# Fitting a nanobody to a bacterial DUF2188 protein

How can a binder grip a surface where long, charged side chains lie among small hydrophobic ones? It has to cover the greasy patches without burying polar groups that have no partner. The strands and loops of this site, on a bacterial DUF2188 domain-containing protein, pose that problem for a 125-residue nanobody.

Target sequence: MTDKDRHVVPNPNGGWEVKKPGAGRASAHTDTQAQASARAREITANTGGETVVHGRDGRIRQKDTSPKGHDPNPPRDKR

Starting nanobody: QVQLVESGGGVVQPGRSLRLSCAASGSISKFHIIGWYRQAPGKQRELVASIIVFLDSTNYADSVKGRFTISRDNSKNTMYLQMNSLKPEDTAVYYCYADQNKDIGADFDEPGHYWGQGTQVTVSS

In silico complex, binder last:
């Protein structure tokens, strides 16, 4: 995972977070996963990284590649 | 091949504490996810707690938040579950789990998913 990527994860204290790999502080905190995903996509649109959405179990549910970080094999959403 | 071995289960009274340990035969810092699941008789296996390792992000089931704490010691290749304020509803077999598979939608039986054999926790008066 690169520092251009953003991860959408559950917050232990409630809601959802956008995290950068290796960072101690979240880039954003939101009430819903959808809000966190939207914020993460705004960031990765600028960085060229991927937005990676994790389920409540921590497992990857979705990856969204920015136009700069092309991924020809789009993720499947299996909840 | 990674092996996971749980210990620390037992029978305790409600309100008491237990600490589960899970020793791995390899480095736990290389997993994507490590964590604990549990299964009560007649019920589906459910997530208890997990760590997304490279994010150091912890996740808990709502039923255990504030009572259980997941942790790890990379130098001992061991993860832990501290279980406080135990309730009869916590009675289950507890399994440690490790995941190296980053594929979207991977099933638990695909390569890169590892389970311990389980340790029984019984909370009874």
């Amino acid at each position: 995972m690169t520092d251009k990527d953003r991860h959408v994860v559950p917050n232990p204290n409630g809601g959802w977070e956008v995290k950068k790999p290796g960072a101690g502080r979240a880039s954003a905190h939101t009430d819903t996963q959808a809000q966190a995903s939207a914020r993460a996509r705004e960031i990765t649109a600028n960085t060229g990284g991927e937005t990676v959405v994790h389920g409540r179990d921590g497992r990857i549910r979705q990856k969204d590649t920015s136009p700069k970080g092309h991924d020809p094999n789009p993720p499947r959403d299996k909840r | 091949q990674v092996q996971l071995v749980e210990s620390g289960g037992g029978v305790v009274q409600p309100g008491r504490s237990l600490r589960l340990s899970c020793a791995a035969s390899g480095s736990i810092s290389k997993f994507h996810i490590i964590g604990w699941y549990r299964q009560a008789p007649g019920k589906q296996r459910e997530l208890v707690a997990s760590i997304i390792v490279f994010l150091d992000s912890t996740n808990y089931a709502d039923s255990v938040k504030g009572r259980f704490t997941i942790s790890r010691d990379n130098s001992k290749n061991t993860m832990y579950l501290q279980m406080n304020s135990l309730k009869p509803e916590d009675t289950a077999v507890y399994y440690c789990y490790a995941d190296q598979n980053k594929d979207i939608g991977a099933d638990f039986d695909e390569p890169g998913h590892y389970w311990g054999q389980g340790t029984q926790v019984t909370v009874s008066s």

Every structure and outcome here comes from computation, not from experiment. Residues are numbered sequentially, not by an antibody scheme, and belong to the nanobody unless identified as the target's. Each trial mutates the working design, the best so far, and is compared with it. The starting nanobody has no reliable modelled pose.

## Ile52Asn + Thr58Leu

What happens when CDR2 trades one hydrophobic residue for an amide and gains another nearby?

Result: The pair is predicted to be harmful. Neither version settles convincingly on the target, so contacts cannot explain the decline. The starting sequence remains the working design.

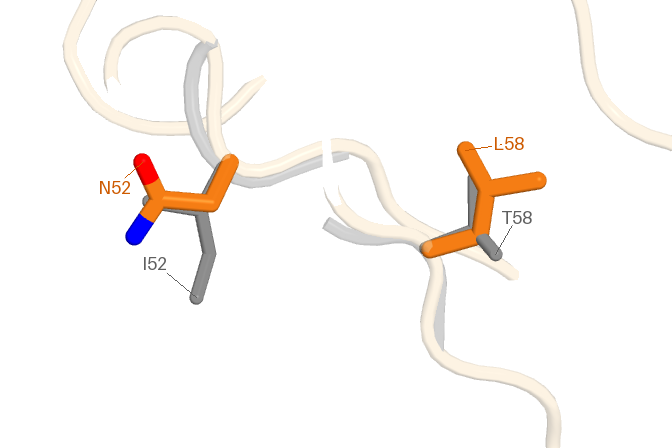
Ile52Asn + Thr58Leu, with the old binder laid onto the new pose, shows old side chains in gray and new ones in orange, while target residues, blue in these close-ups, are too distant to appear. The close-ups each come from a single predicted structure, whose polar contacts are dashed; the text counts only contacts that most of the models share.

## Thr58Ile + Ile104Val

How does the nanobody fare with isoleucine in CDR2 and a shorter branch in CDR3?

Result: This combination is predicted to be helpful and becomes the working design. A credible pose emerges, with Val104 resting against the target's Arg61 and Lys63, whose long carbon stems can support a hydrophobic neighbor. Ile58 only grazes target Pro10 and Pro12. The two contributions cannot be separated.

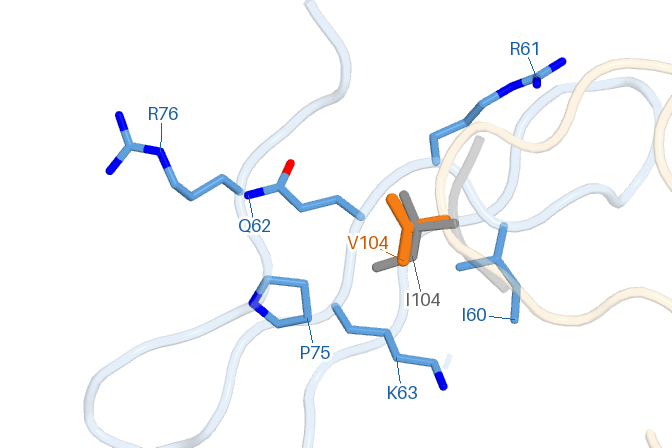
Ile104Val is shown with target residues Ile60, Arg61, Gln62 and Lys63.

## Lys102Tyr + Val104Ile

What comes of adding an aromatic ring and an extra carbon to CDR3?

Result: The mutations are predicted to be harmless but bring no gain, so neither is kept. Lys102 brushes the target's Ile60 and Lys63, whereas Tyr102 lies against its Met1 and Ile60. Ile104 adds target Gln62 to valine's partners. Both branched residues seem acceptable at 104, and wider contact need not improve a design.

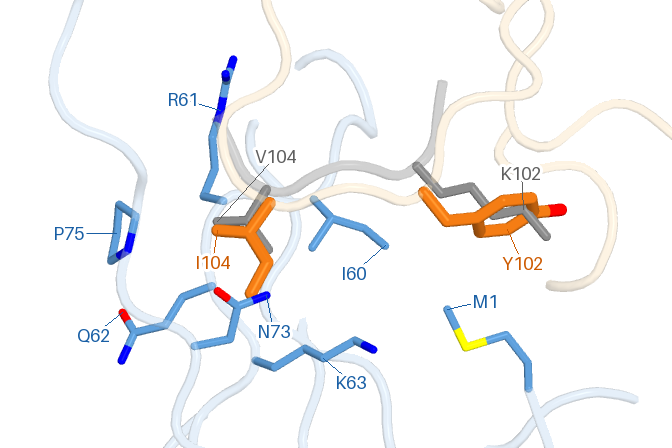
Val104Ile + Lys102Tyr is shown with target Met1 and Ile60 through Lys63.

## Phe54His + Ser57Leu + Phe108Tyr

How do two more polar rings and a bulkier residue 57 affect the fit?

Result: The set is predicted to be very harmful and is dropped. Beforehand, Phe54 covers the target's Met1, His7 and Pro21, Ser57 skims its Val9, Pro10 and Lys19, and Phe108 leans on its Arg59. Afterward, no dependable pose remains. Weaker hydrophobic packing or crowding at 57 could be responsible.

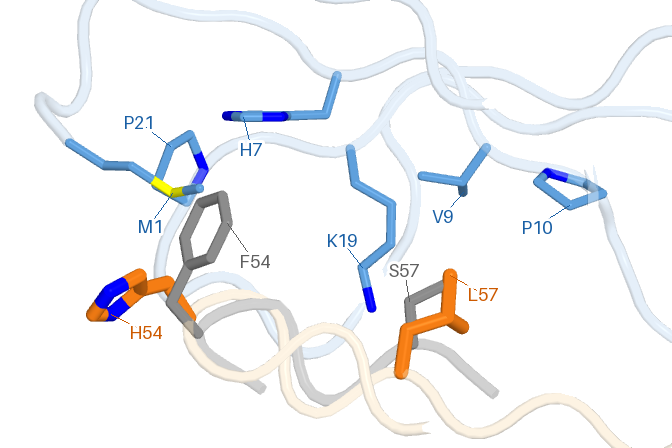
Phe54His + Ser57Leu is shown with target Met1, His7, Val9, Pro10, Lys19 and Pro21.

## Ile52Leu + Asn59Thr

What follows from reshaping two CDR2 side chains at similar size?

Result: Together they are predicted to be harmful, and the working design stands. Ile52 nestles against the target's Val9, His54 and Gly58, while Asn59 touches its Pro10 and hydrogen-bonds to its Arg56 backbone. The variant's placement is uncertain. Leucine branches differently and threonine has less reach than asparagine, so either may spoil the fit.

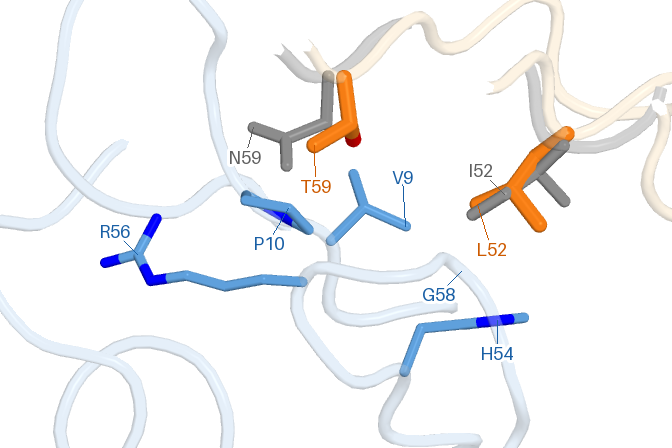
Ile52Leu + Asn59Thr is shown with target Val9, Pro10, His54, Arg56 and Gly58.

## Asn59Asp + Glu110His

What if CDR2 gains a negative charge while CDR3 loses one?

Result: The exchange is predicted to be harmless, with no real advantage, and is not carried forward. Asp59 stays against target Pro10 and replaces the backbone hydrogen bond with a salt bridge to target Arg56, whose backbone now bonds to Ser50. His110 loses glutamate's salt bridge to target Lys78. Gain and loss may cancel.

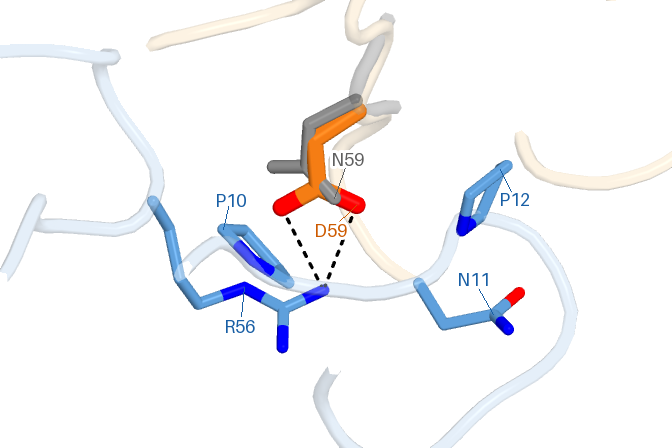
Asn59Asp is shown with target Pro10, Asn11, Pro12 and Arg56.

## His32Asn + Asp103Lys + Gly105Asn

What do a smaller CDR1 residue, a charge reversal and a replaced glycine do together?

Result: The prediction is that they are helpful, and all three join the working design. Asn105 keeps glycine's backbone-to-backbone hydrogen bond with target Ile60, and its new side chain packs and hydrogen-bonds with target Arg61. The Lys102 backbone also gains a bond to target Lys63.

Asn32 gives up histidine's contact with target Ile60, which residue 103 only grazes before and after. Asn105 is thus a plausible source of the gain, though it is not tested alone.

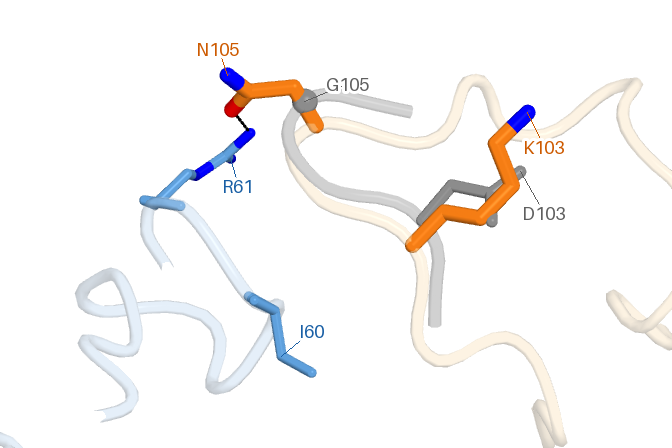
Gly105Asn + Asp103Lys is shown with target Ile60 and Arg61.

## Leu55Glu + Ser57Tyr + Tyr97Phe

How does the interface respond to an acid and a ring in CDR2, plus one less hydroxyl at 97?

Result: This trio is predicted to be severely harmful and is discarded. Leu55 normally lies on the target's His7 and Pro21, with its backbone bonded to target Lys19. Ser57 sits lightly nearby, and Tyr97 just reaches target Arg59. The variant has no trustworthy pose, perhaps because glutamate is costly to bury or tyrosine is too large for position 57.

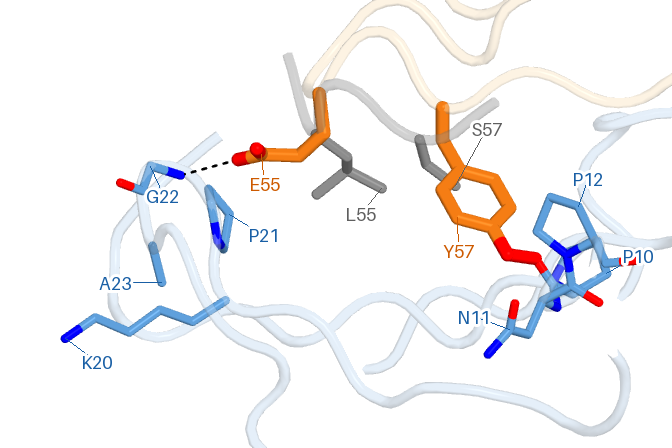
Leu55Glu + Ser57Tyr is shown with target Pro10 through Pro12 and Lys20 through Ala23.

## Ile58Val + Asp99Phe

What is the effect of shrinking one peripheral residue and enlarging another?

Result: A strongly harmful effect is predicted, and neither mutation stays. Ile58 only brushes target Pro12, and Asp99 target Arg59, yet the variant cannot be placed with confidence. Such faint contacts do not explain the loss, though a bulky ring at 99 might disturb CDR3.

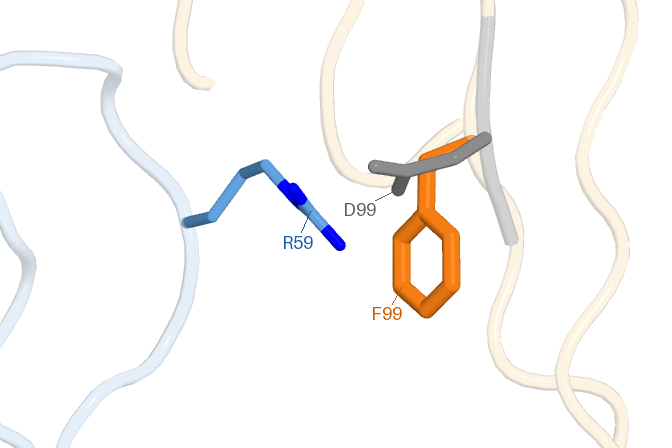
Asp99Phe is shown near target Arg59, with the variant laid onto the earlier design's pose.

## Asp56Leu + Ser57Gly

What happens when two adjacent CDR2 residues shed their polar groups?

Result: The change is predicted to be harmful, so it is set aside. Leu56 grazes target Lys19 as aspartate does, but without a complementary charge. Gly57 loses serine's light contacts with the target's Val9, Pro10 and Lys19, and may also loosen the loop.

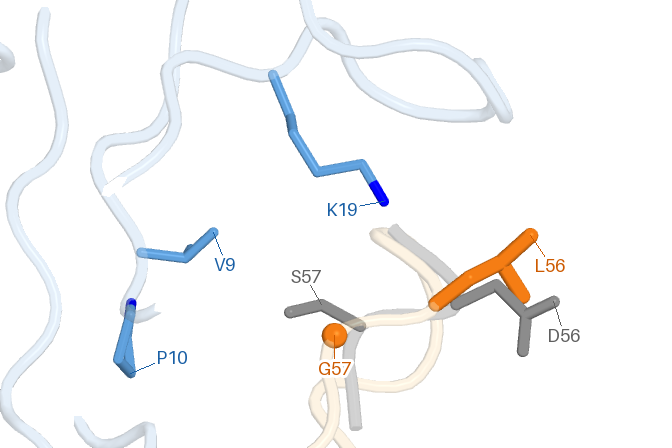
Ser57Gly + Asp56Leu is shown with target Val9, Pro10 and Lys19.

## Phe54Tyr + Val104Phe

How do larger side chains fare at two packing positions?

Result: They are predicted to be harmful and are not retained. Tyr54 keeps target His7 but loses Met1 and Pro21. Phe104 meets the target's Ile60, Arg61 and Gln62, where valine meets Arg61 through Lys63. Lys102 also loses its bond to target Lys63, and Asn105 its packing on target Arg61, suggesting that added bulk shifts the loops.

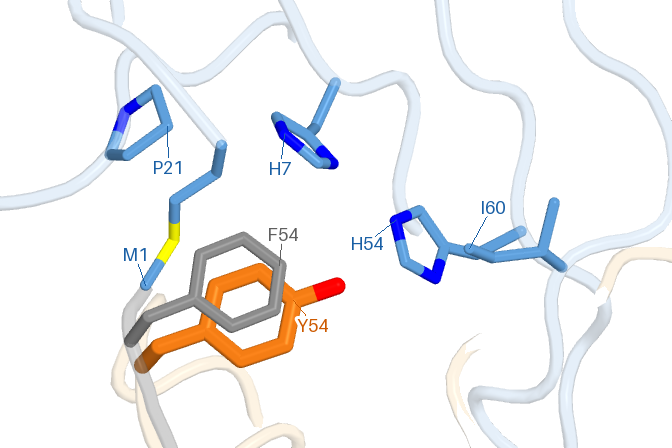
Phe54Tyr is shown with target Met1, His7, Pro21, His54 and Ile60.

## Ser50Ile + Ala106Ser + Phe108Leu

What comes of removing a hydroxyl in CDR2, adding one in CDR3 and replacing a ring?

Result: These mutations are predicted to be helpful and enter the working design. Ile50 packs against target Asp57, replacing serine's hydrogen bond to that residue's backbone. Ser106 preserves a backbone bond to target Arg59, and Leu108 lies on that arginine as phenylalanine does. Lys102 loses its bond to target Lys63. Fuller packing at 50 may outweigh the lost bonds, but the credit is shared.

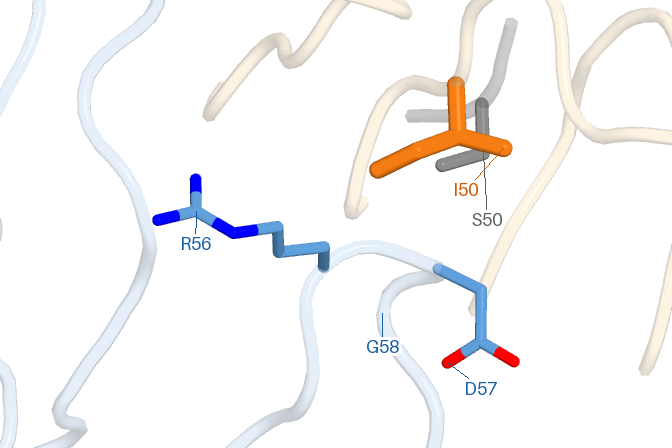
Ser50Ile is shown with target Arg56, Asp57 and Gly58.

## Ile52Arg + Ser57Lys + Asn105Val

What do two positive charges in CDR2 and a valine in CDR3 do?

Result: The combination is predicted to be highly harmful, and the working design is unchanged. In that design, Ile52 fits against the target's Val9, His54 and Gly58, Ser57 touches its Val9 and bonds to its Lys19, and Asn105 holds its Ile60 and Arg61. The variant has no convincing pose. Long cations probably suit this snug, already basic site poorly, and valine may contribute.

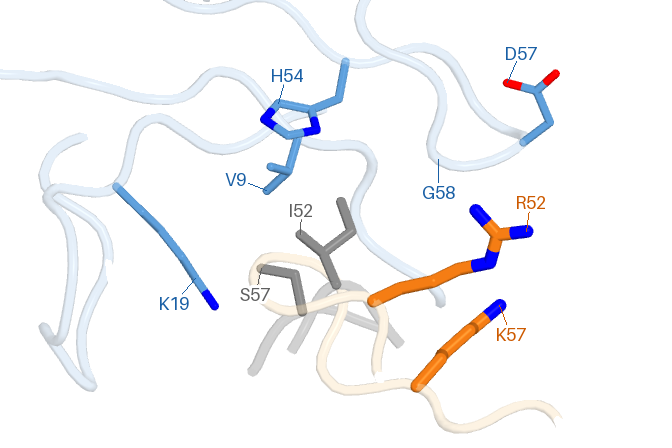
Ile52Arg + Ser57Lys is shown with target Val9, Lys19, His54, Asp57 and Gly58.

## Gln100Asn + Lys102Thr

What changes when two polar CDR3 residues are shortened?

Result: The pair is predicted to be harmless, leaving the design about level, and is not adopted. Residue 100 has no lasting target contact in either form. Thr102 replaces lysine's glancing contacts with a backbone bond to target Lys63, and Phe54 regains target Met1. Those additions evidently bring little net benefit.

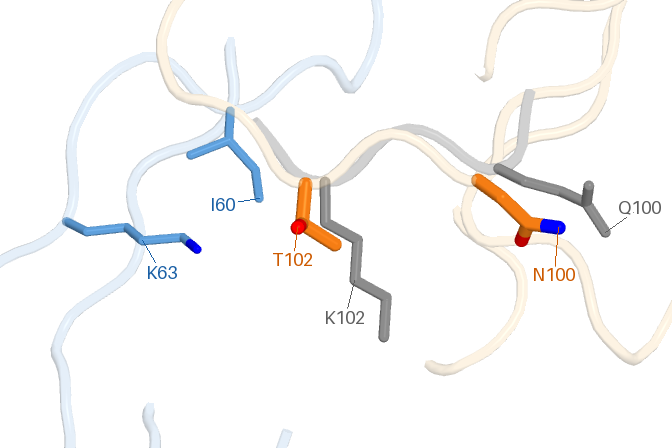
Lys102Thr + Gln100Asn is shown with target Ile60 and Lys63.

## Asp99Ser + Leu108Phe

How does CDR3 fare with one less acid and its ring restored?

Result: This pair is predicted to be helpful and is carried forward. Ser99 gives up aspartate's faint contact with target Arg59. Phe108 replaces leucine against that arginine, His113 joins it, and Phe54 regains target Met1. Aromatic rings can pair well with arginine's flat guanidinium group, but both residues at 108 appear in improvements, so serine may matter as much.

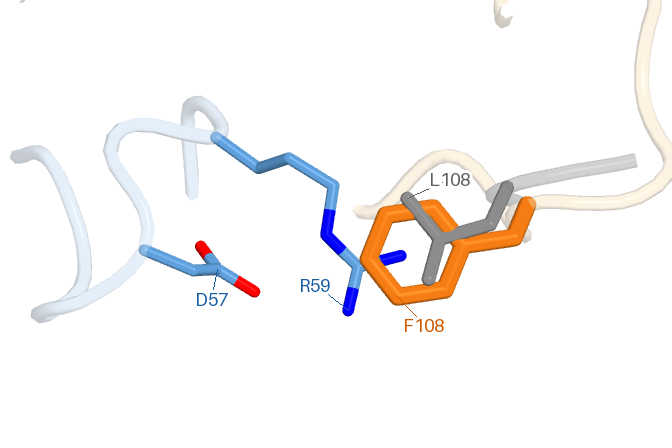
Leu108Phe is shown with target Asp57 and Arg59.

## Ile33Ala + Ile50Ser

What happens when isoleucines in CDR1 and CDR2 give way to small residues?

Result: The outcome is predicted to be very harmful, and both isoleucines stay. Ala33 retains target Gly58 but loses target Arg59. Ser50 still touches target Asp57 and bonds to the target's Arg56 backbone, while Leu47 and Asn59 gain contacts with that arginine. These apparently cannot compensate for reduced hydrophobic packing. Earlier working designs tolerate Ser50, which casts suspicion on Ala33.

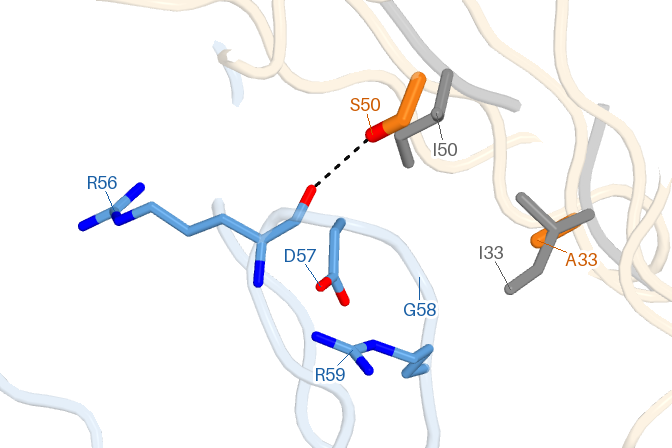
Ile33Ala + Ile50Ser is shown with target Arg56 through Arg59.

## The final design

The best design overall is the one formed by Asp99Ser + Leu108Phe. Relative to the start, it carries His32Asn + Ser50Ile + Thr58Ile + Asp99Ser + Asp103Lys + Ile104Val + Gly105Asn + Ala106Ser. It is predicted to be far better, although confidence in its modelled interface is only moderate.

Final nanobody: QVQLVESGGGVVQPGRSLRLSCAASGSISKFNIIGWYRQAPGKQRELVAIIIVFLDSINYADSVKGRFTISRDNSKNTMYLQMNSLKPEDTAVYYCYASQNKKVNSDFDEPGHYWGQGTQVTVSS

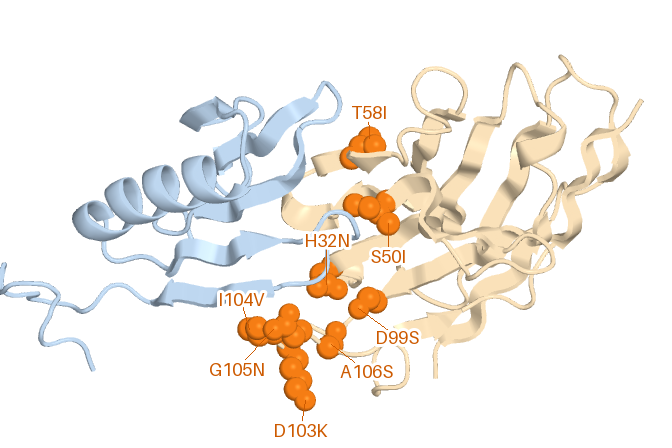
The final complex shows the target in pale blue and the binder in pale orange, with side chains that differ from the start as orange spheres.

## What does this target want from a binder?

The predictions favor hydrophobic cover for the target's Asp57 to Arg59 loop: Ile33, Ile50 and framework Leu47, with Phe108 and His113 against target Arg59. Beside it, they favor Ile52 on the target's Val9, His54 and Gly58, Phe54 and Leu55 on its His7, and a small, polar Ser57 by its Val9.

Hydrogen bonds complete the modelled grip. The backbones of Leu55, Asn105 and Ser106 engage the target's Lys19, Ile60 and Arg59, respectively, and Asn59 reaches its Arg56 backbone. Position 104 appears to suit valine or isoleucine against the target's Arg61 and Lys63.

Because every trial combines mutations, the warnings are inferences. The predictions disfavor replacing Ile52, polar substitutes at 54 or 55, bulk or glycine at 57, phenylalanine at 99 or 104, and trimming the isoleucines at 33 and 50. Extra contacts alone do not ensure a better predicted design.